The target is a DUF6894 domain-containing protein from Mesorhizobium sp.

Target sequence: MPKYFFDFSDTGESSPDEAGTELASFEAAKAEAVRSLIEMTAEVPLGGTHRELTMSVRDESGRNLAQAVITFEVRVLD

Starting nanobody, numbered sequentially along the chain: EVQLVESGGGVVQPGGSLRLSCAASGFPFRLSSMYWYRQAAGIERELIASIGRYGRAFYVDSVKGRFTISRDNSENTMYLQMNSLRAEDTGLYYCTAREYDDDDIFGESRRYWGQGTLVTVSS

This is the structural model for those sequences.
Amino acid sequence: MPKYFFDFSDTGESSPDEAGTELASFEAAKAEAVRSLIEMTAEVPLGGTHRELTMSVRDESGRNLAQAVITFEVRVLD
Amino acid sequence: EVQLVESGGGVVQPGGSLRLSCAASGFPFRLSSMYWYRQAAGIERELIASIGRYGRAFYVDSVKGRFTISRDNSENTMYLQMNSLRAEDTGLYYCTAREYDDDDIFGESRRYWGQGTLVTVSS
């Protein structure tokens, strides 16, 4: 099975995946990136007025294949 | 009945090591993401590490390079190896899991908590 790497970032703070995961296909890897990102949003502490959370799929050669992204912004209104 | 039972806590000197275990039952462990939370006195519980169902680990900055999360699906057990312990690592360590319906990752989830295991780092 192909091996994929799932690199997480939170507004510039990076957490690279060094172990990797064997998955049947790139489509399975994309689905897992989305699931993992959504799960992380439930666990990270909410703070600040702007966040960008990403989960990037990388293959064994080091090539970035896809990136799931969630952003939010808090705007204070008058 | 869902159970998460932590063990392995204790008293250790700074620079020491401990390995925590979380034995799980009553839910599909190998399909669930698992988490370690820590609560110091007077502070809210904080996430310290997570591990996905396929083994992808994440760590907060304060424990990166010192702690290693792992899981053994054949034993329904999650672990936290804690090295180079510091006084600020003192607290109650909780094992927790979040279960989503496989058909609805955007829907409601169920959260399960253990009772915690105490880690004390003191000279």
């Amino acid at each position: 099975m192909p091996k994929y790497f799932f690199d997480f970032s939170d507004t510039g703070e990076s957490s690279p995946d060094e172990a990797g995961t064997e998955l049947a296909s790139f489509e399975a890897a994309k689905a897992e990136a989305v699931r993992s990102l959504i799960e992380m949003t439930a666990e990270v502490p909410l703070g600040g007025t702007h966040r960008e959370l990403t989960m990037s799929v990388r293959d064994e050669s080091g090539r970035n294949l896809a990136q799931a992204v969630i952003t939010f912004e808090v705007r204070v209104l008058d | 009945e869902v159970q998460l039972v932590e063990s392995g806590g204790g008293v250790v000197q700074p620079g020491g090591s401990l390995r925590l275990s979380c034995a799980a039952s009553g839910f599909p462990f190998r399909l669930s993401s698992m988490y370690w939370y820590r609560q110091a006195a007077g502070i809210e519980r904080e996430l310290i590490a997570s591990i996905g169902r396929y083994g992808r680990a994440f760590y907060v900055d304060s424990v990166k390079g010192r702690f290693t999360i792992s899981r053994d699906n054949s034993e329904n057990t999650m672990y936290l190896q804690m090295n180079s312990l510091r006084a600020e690592d003192t607290g109650l360590y909780y094992c927790t899991a979040r279960e989503y319906d496989d058909d609805d990752i955007f829907g409601e989830s169920r959260r399960y908590w253990g009772q915690g295991t105490l880690v004390t780092v003191s000279s």

All structures and binding outcomes here are computed by a model, and none is measured.

## Step 1: Phe58Arg

Binder Phe58, in CDR2, rests against target Phe8, Ser15, Met40 and Met55. Phe58Arg ranks about level with the starting design, which remains the parent. Arginine keeps the Phe8 and Met40 contacts and hydrogen-bonds to target Ser15 and the Phe6 backbone. These polar gains may only offset the loss of the aromatic ring.

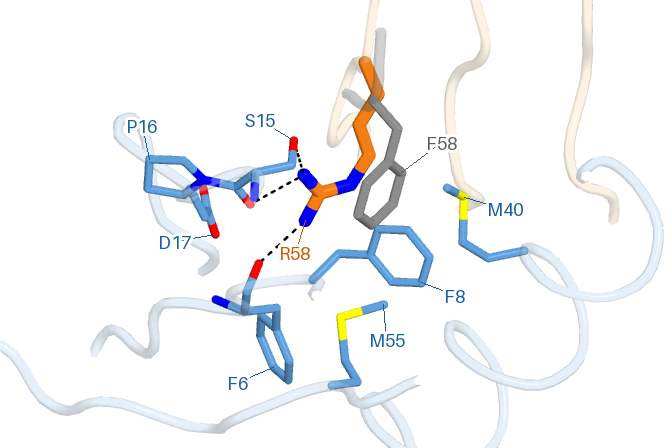
Phe58Arg, with the old side chain gray, the new one orange and target residues, including Phe8, Ser15 and Met40, blue. Throughout, dashed lines are the polar contacts of just the one model drawn; the description keeps to bonds found in a majority of the models.

## Step 2: Ser33Asn

In CDR1, Ser33 hydrogen-bonds to target Glu39. Its replacement by asparagine is predicted to destabilize the complex severely and is dropped. The variant has no reliable pose, but a longer amide may fit poorly where a short hydroxyl meets the carboxylate.

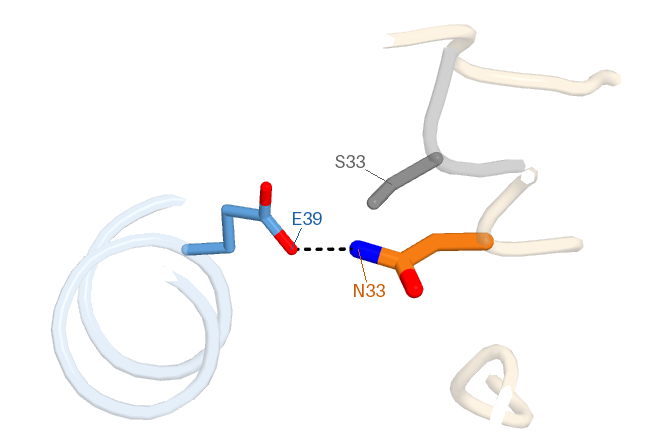
Ser33Asn beside target Glu39.

## Step 3: Tyr35Ser

Binder Tyr35, also in CDR1, lies against target Glu43. With serine here the design ranks worse, and tyrosine stays. The new binding geometry is uncertain, though serine is probably too small to cover the same surface.

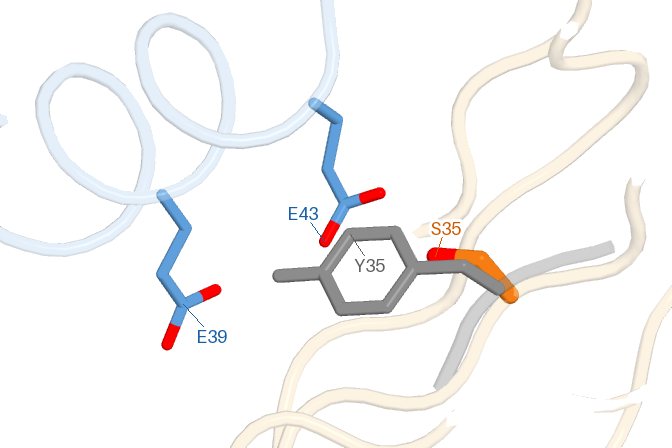
Tyr35Ser with target Glu39 and Glu43.

## Step 4: Arg56Met

Arg56 in CDR2 forms a salt bridge with target Asp17, leans on Phe6 and hydrogen-bonds to the target backbone at Phe6 and Ser15. Arg56Met is predicted to stabilize the complex, and this variant becomes the parent.

Methionine settles against target Phe6 and the helix residues Glu32 and Ser36. Elsewhere, framework Lys64 gains hydrogen bonds to target Ser15 and the Pro16 backbone, while the losses include the salt bridge from binder Arg53 to target Glu32. Filling the space between strand and helix may be worth more than arginine's original polar contacts.

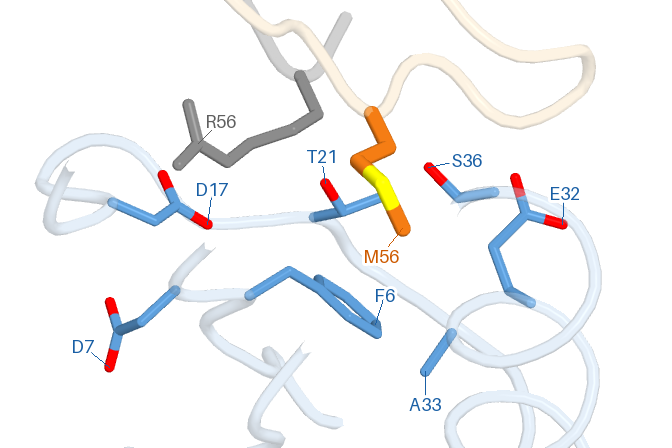
Arg56Met among target Phe6, Asp17, Glu32 and Ser36.

## Step 5: Ser33Thr/Tyr54Asp/Met56Arg

In the parent, Ser33 bonds to target Glu39, Tyr54 of CDR2 touches target Leu23 and Glu32, and Met56 meets target Phe6, Glu32 and Ser36. The triple replacement ranks far worse and is discarded. No dependable pose emerges, and no single change can be blamed. One possibility is that Asp54 removes aromatic packing while bringing a negative charge near target Glu32.

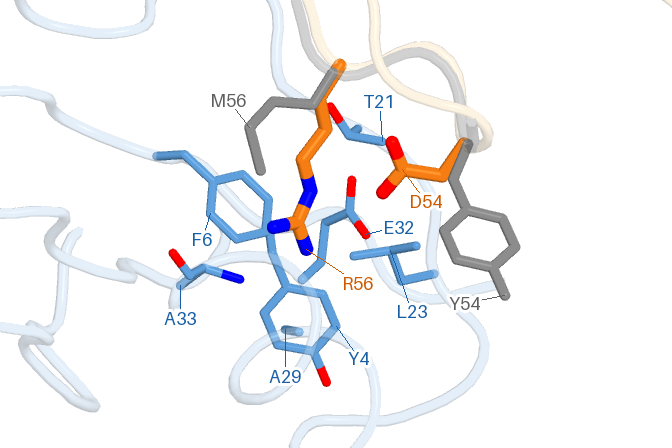
Tyr54Asp/Met56Arg laid onto the parent's pose, near target Phe6, Leu23 and Glu32.

## Step 6: Ile105Asn

Ile105 in CDR3 covers Arg35, Ile38 and Glu39 on the target helix. A large destabilization is predicted for Ile105Asn, so isoleucine is retained. Asparagine hydrogen-bonds to Arg35 but no longer covers Ile38 or Glu39, and binder Asp103 loses its salt bridge to Arg35. The new bonds apparently cannot replace nonpolar contact around Ile38.

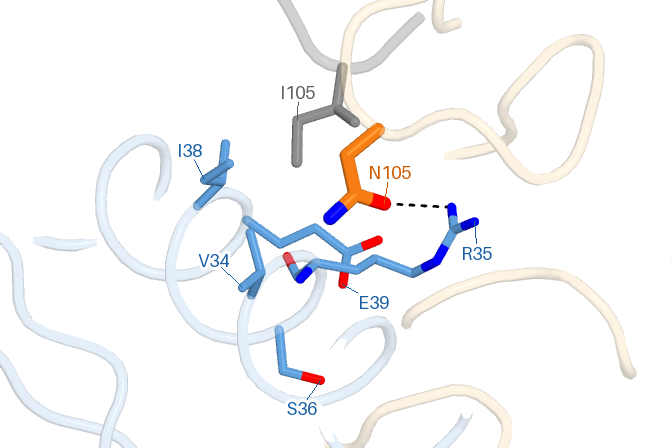
Ile105Asn with target Arg35, Ile38 and Glu39.

## Step 7: Arg98Met

Arg98 of CDR3 pairs its charge with target Glu43. Methionine leaves the ranking essentially unchanged and is not adopted. It only grazes Glu43, which suggests that this salt bridge is dispensable, perhaps because binder Arg111 also engages that glutamate.

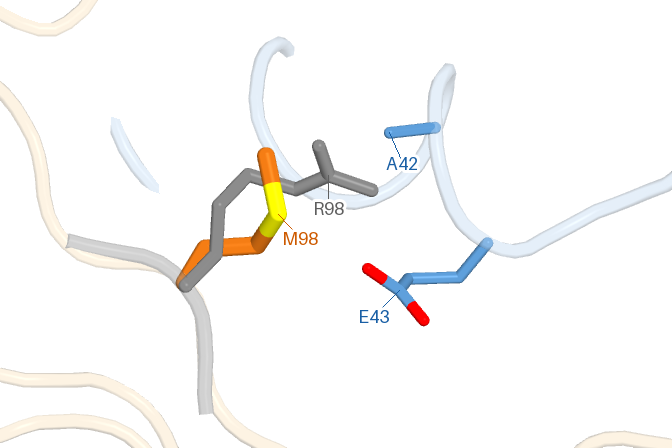
Arg98Met near target Ala42 and Glu43.

## Step 8: Met56Tyr

Binder Met56 sits among target Phe6, Glu32 and Ser36. Met56Tyr ranks worse than the parent and is set aside. Tyrosine keeps these partners, reaches target Asp17 and hydrogen-bonds to Glu32, but binder Lys64 loses its bonds to target Ser15 and Pro16. The bulky, rigid ring may shift the binder at a cost greater than its local gains.

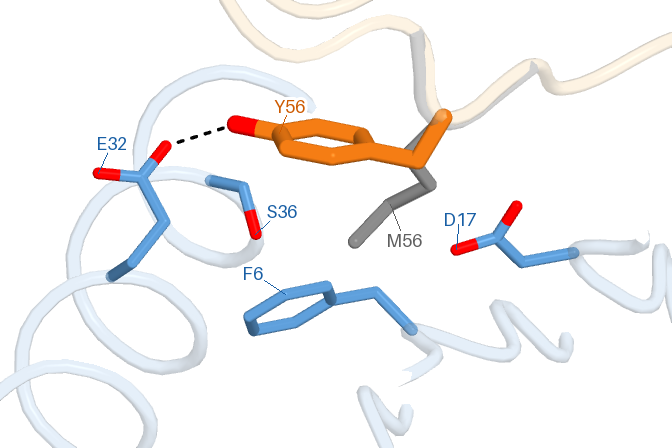
Met56Tyr, with the parent laid onto the new pose, beside target Phe6, Asp17, Glu32 and Ser36.

## Step 9: Ser33Thr

Binder Ser33, the hydrogen-bond partner of target Glu39, now becomes threonine with no accompanying change. The variant ranks better and takes over as parent. The same bond persists, so the contacts do not explain the gain. Unlike asparagine, threonine keeps the short hydroxyl, and its methyl group may help hold it in position.

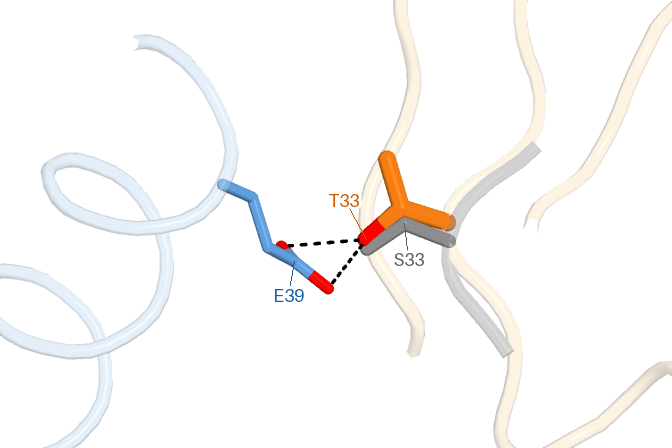
Ser33Thr beside target Glu39.

## Step 10: Tyr100His

Tyr100 in CDR3 makes only glancing contact with target Arg35 and Glu39. Histidine here is predicted to destabilize the complex and is not kept. It still brushes Glu39, against which binder Arg98 now rests. These small changes offer no clear reason for the decline.

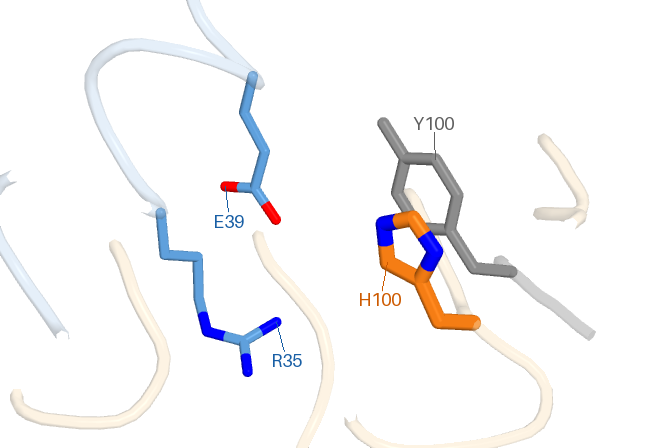
Tyr100His near target Arg35 and Glu39.

## Step 11: Asp103Trp

Asp103 in CDR3 forms a salt bridge with target Arg35. The tryptophan variant ranks far worse, leaving the parent in place. Tryptophan finds no lasting target partner, and binder Ile105 loses contact with target Glu39. Losing the charge may contribute, as may disturbance of the loop by so large a ring.

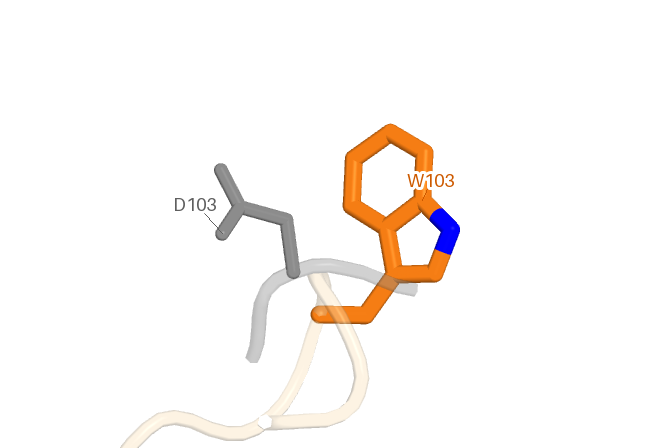
Asp103Trp, with the parent laid onto the new pose and no target residue near enough to draw.

## Step 12: Ala57Thr

Ala57 of CDR2 has no persistent contact with the target. Predicted stability is about the same with threonine, and alanine stays. The new side chain just reaches Ala19 in a target loop, probably too lightly to matter on its own.

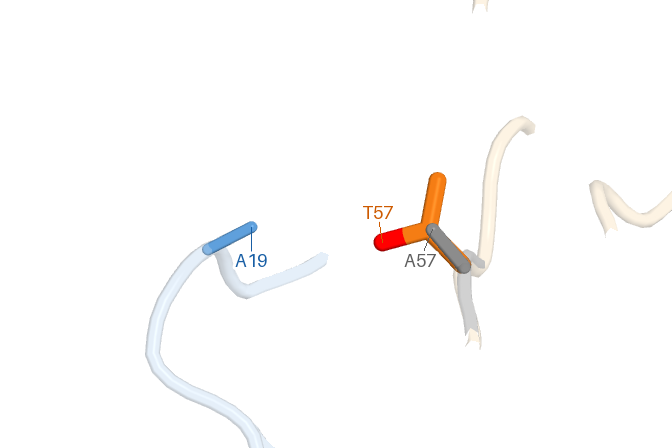
Ala57Thr near target Ala19.

## Step 13: Met56His

Histidine replaces binder Met56, which contacts target Phe6, Glu32 and Ser36. The two designs rank about equally, so methionine remains. Histidine lies against Phe6 and hydrogen-bonds to Ser36, while binder Phe58 gains contact with target Ser15. A ring smaller than tyrosine's seems able to link strand and helix as well as methionine does.

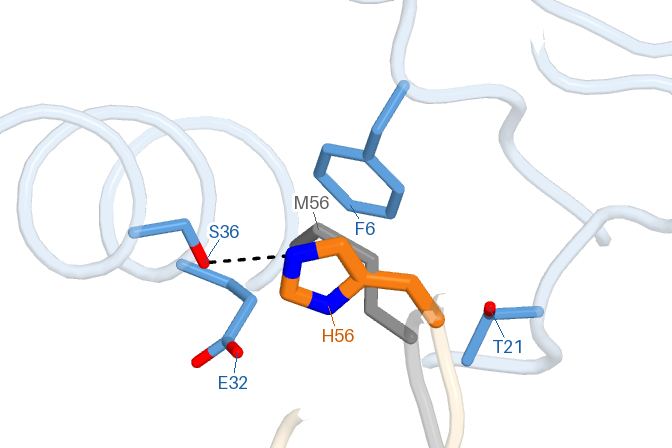
Met56His among target Phe6, Thr21, Glu32 and Ser36.

## Step 14: Tyr100Ser

Binder Tyr100, which skims target Arg35 and Glu39, is shortened to serine. The ranking hardly moves, and the parent is kept. Serine makes no stable target contact, so the ring appears unnecessary. Binder Asp103 also loses its salt bridge to target Arg35, suggesting that loss of this bridge alone does not explain steps 6 and 11.

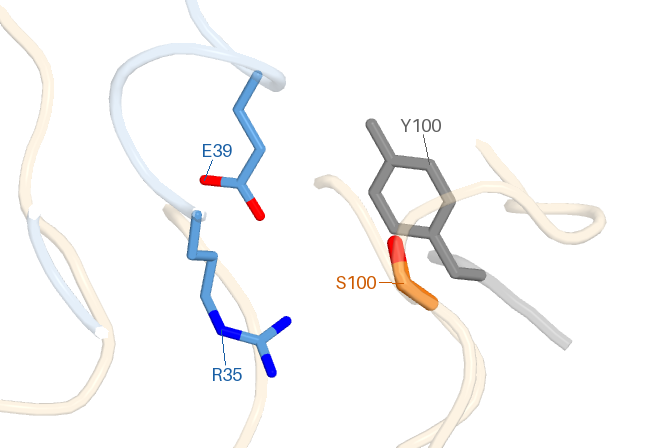
Tyr100Ser near target Arg35 and Glu39.

## Step 15: Leu31Ile/Met56Arg/Ala57Thr

Leu31 in CDR1 and Ala57 in CDR2 lack consistent target contacts, whereas Met56 touches target Phe6, Glu32 and Ser36. Together the replacements are predicted to stabilize the complex, and all three pass into the new parent.

Ile31 still has no steady partner, and Thr57 brushes target Asp17 and Ala19. Arg56 keeps methionine's contacts, adds target Thr21 and forms a salt bridge with Glu32, rather than with Asp17 as in the starting design. The surrounding changes may favor this placement against the helix. Ala57Thr alone is neutral, however, and neither other replacement is isolated in this parent, so the credit belongs to the combination.

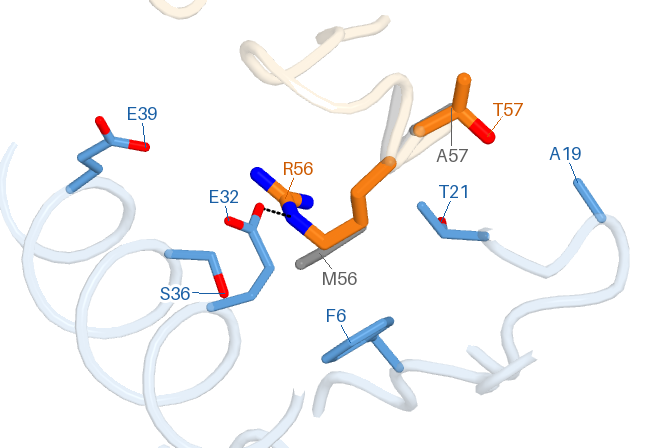
Met56Arg/Ala57Thr with target Phe6, Ala19, Thr21, Glu32 and Ser36.

## Step 16: Ile105Pro

Binder Ile105 again starts against target Arg35, Ile38 and Glu39. Ile105Pro is predicted to be roughly neutral and is not carried forward. Proline holds on to Arg35 and Ile38, binder Tyr100 picks up Glu39, and binder Arg98 engages target Ala42 and Glu43. The contrast with asparagine suggests that nonpolar cover of Ile38 matters more than isoleucine itself.

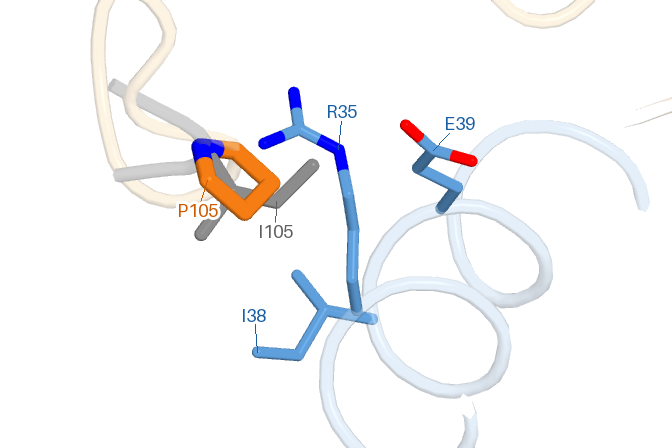
Ile105Pro with target Arg35, Ile38 and Glu39.

## Step 17: Phe58Tyr/Asp103Glu/Ile105Leu

In the parent, Phe58 contacts target Phe8 and Met40, Asp103 pairs with target Arg35, and Ile105 spans target Arg35, Ile38 and Glu39. This combination ranks worse and is dropped. Tyr58 adds contact with target Ser15, Glu103 preserves the salt bridge, and Leu105 keeps Arg35 and Ile38 but loses Glu39. Proline loses that contact without penalty, so the contacts do not explain the result or single out a replacement.

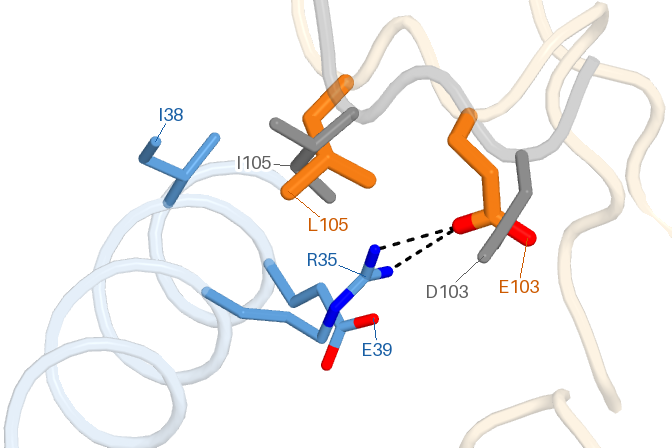
Asp103Glu/Ile105Leu beside target Arg35, Ile38 and Glu39.

## Step 18: Arg111Leu

Arg111 in CDR3 makes a salt bridge to target Glu43. Leucine is predicted to destabilize the complex greatly, and arginine stays. The variant cannot be placed on the target with confidence. Since leucine cannot pair with a carboxylate, the likely inference is that Glu43 needs the charge from this position more than that from binder Arg98.

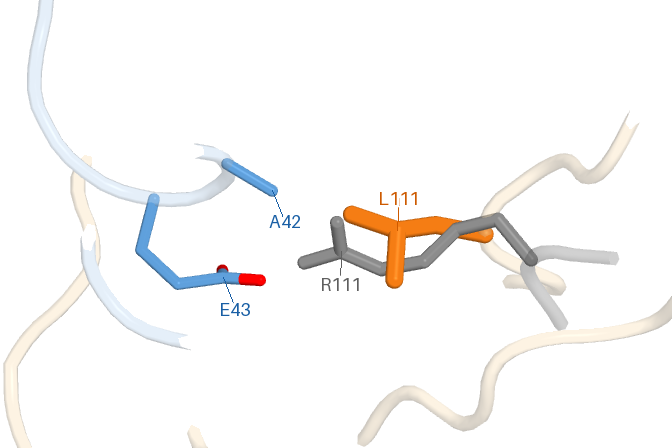
Arg111Leu laid onto the parent's pose, near target Ala42 and Glu43.

## The final design and the target's preferences

The best design is that of step 15, which differs from the start by Leu31Ile/Ser33Thr/Ala57Thr, position 56 having returned to arginine. It ranks far better than the start, and its interface is predicted with confidence.

Final sequence: EVQLVESGGGVVQPGGSLRLSCAASGFPFRISTMYWYRQAAGIERELIASIGRYGRTFYVDSVKGRFTISRDNSENTMYLQMNSLRAEDTGLYYCTAREYDDDDIFGESRRYWGQGTLVTVSS

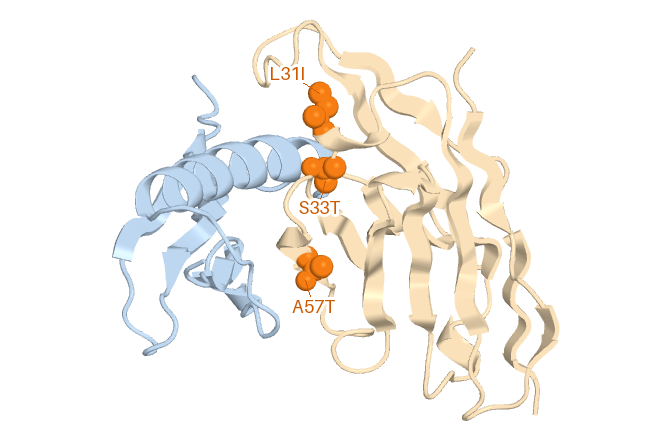
The final complex, with the target pale blue, the binder pale orange and side chains that differ from the start as orange spheres.

The predictions favor a binder that follows the target helix from Glu32 to Glu43 and reaches the neighboring strands. Target Glu39 is best met by a short hydroxyl at binder position 33, preferably threonine, and target Glu43 by the binder's aromatic Tyr35 and positive Arg111. Around target Arg35 and Ile38, the preference is for aspartate at 103 and a nonpolar residue at 105, either isoleucine or proline.

In CDR2, position 56 does best linking target Phe6 to the helix, with methionine, histidine or, in the top-ranked combination, arginine paired with target Glu32. Position 58 covers target Phe8 and Met40 with either phenylalanine or arginine. Methionine at 98 and serine at 100 in CDR3 are also tolerated.

The predictions disfavor asparagine at 33 or 105, serine at 35, tyrosine at 56, histidine at 100, tryptophan at 103 and leucine at 111. Aspartate at 54 is suspect, since its companions in step 5 both appear in the best design. Overall, they favor side chains of fitting size and charge over those that merely add hydrogen bonds.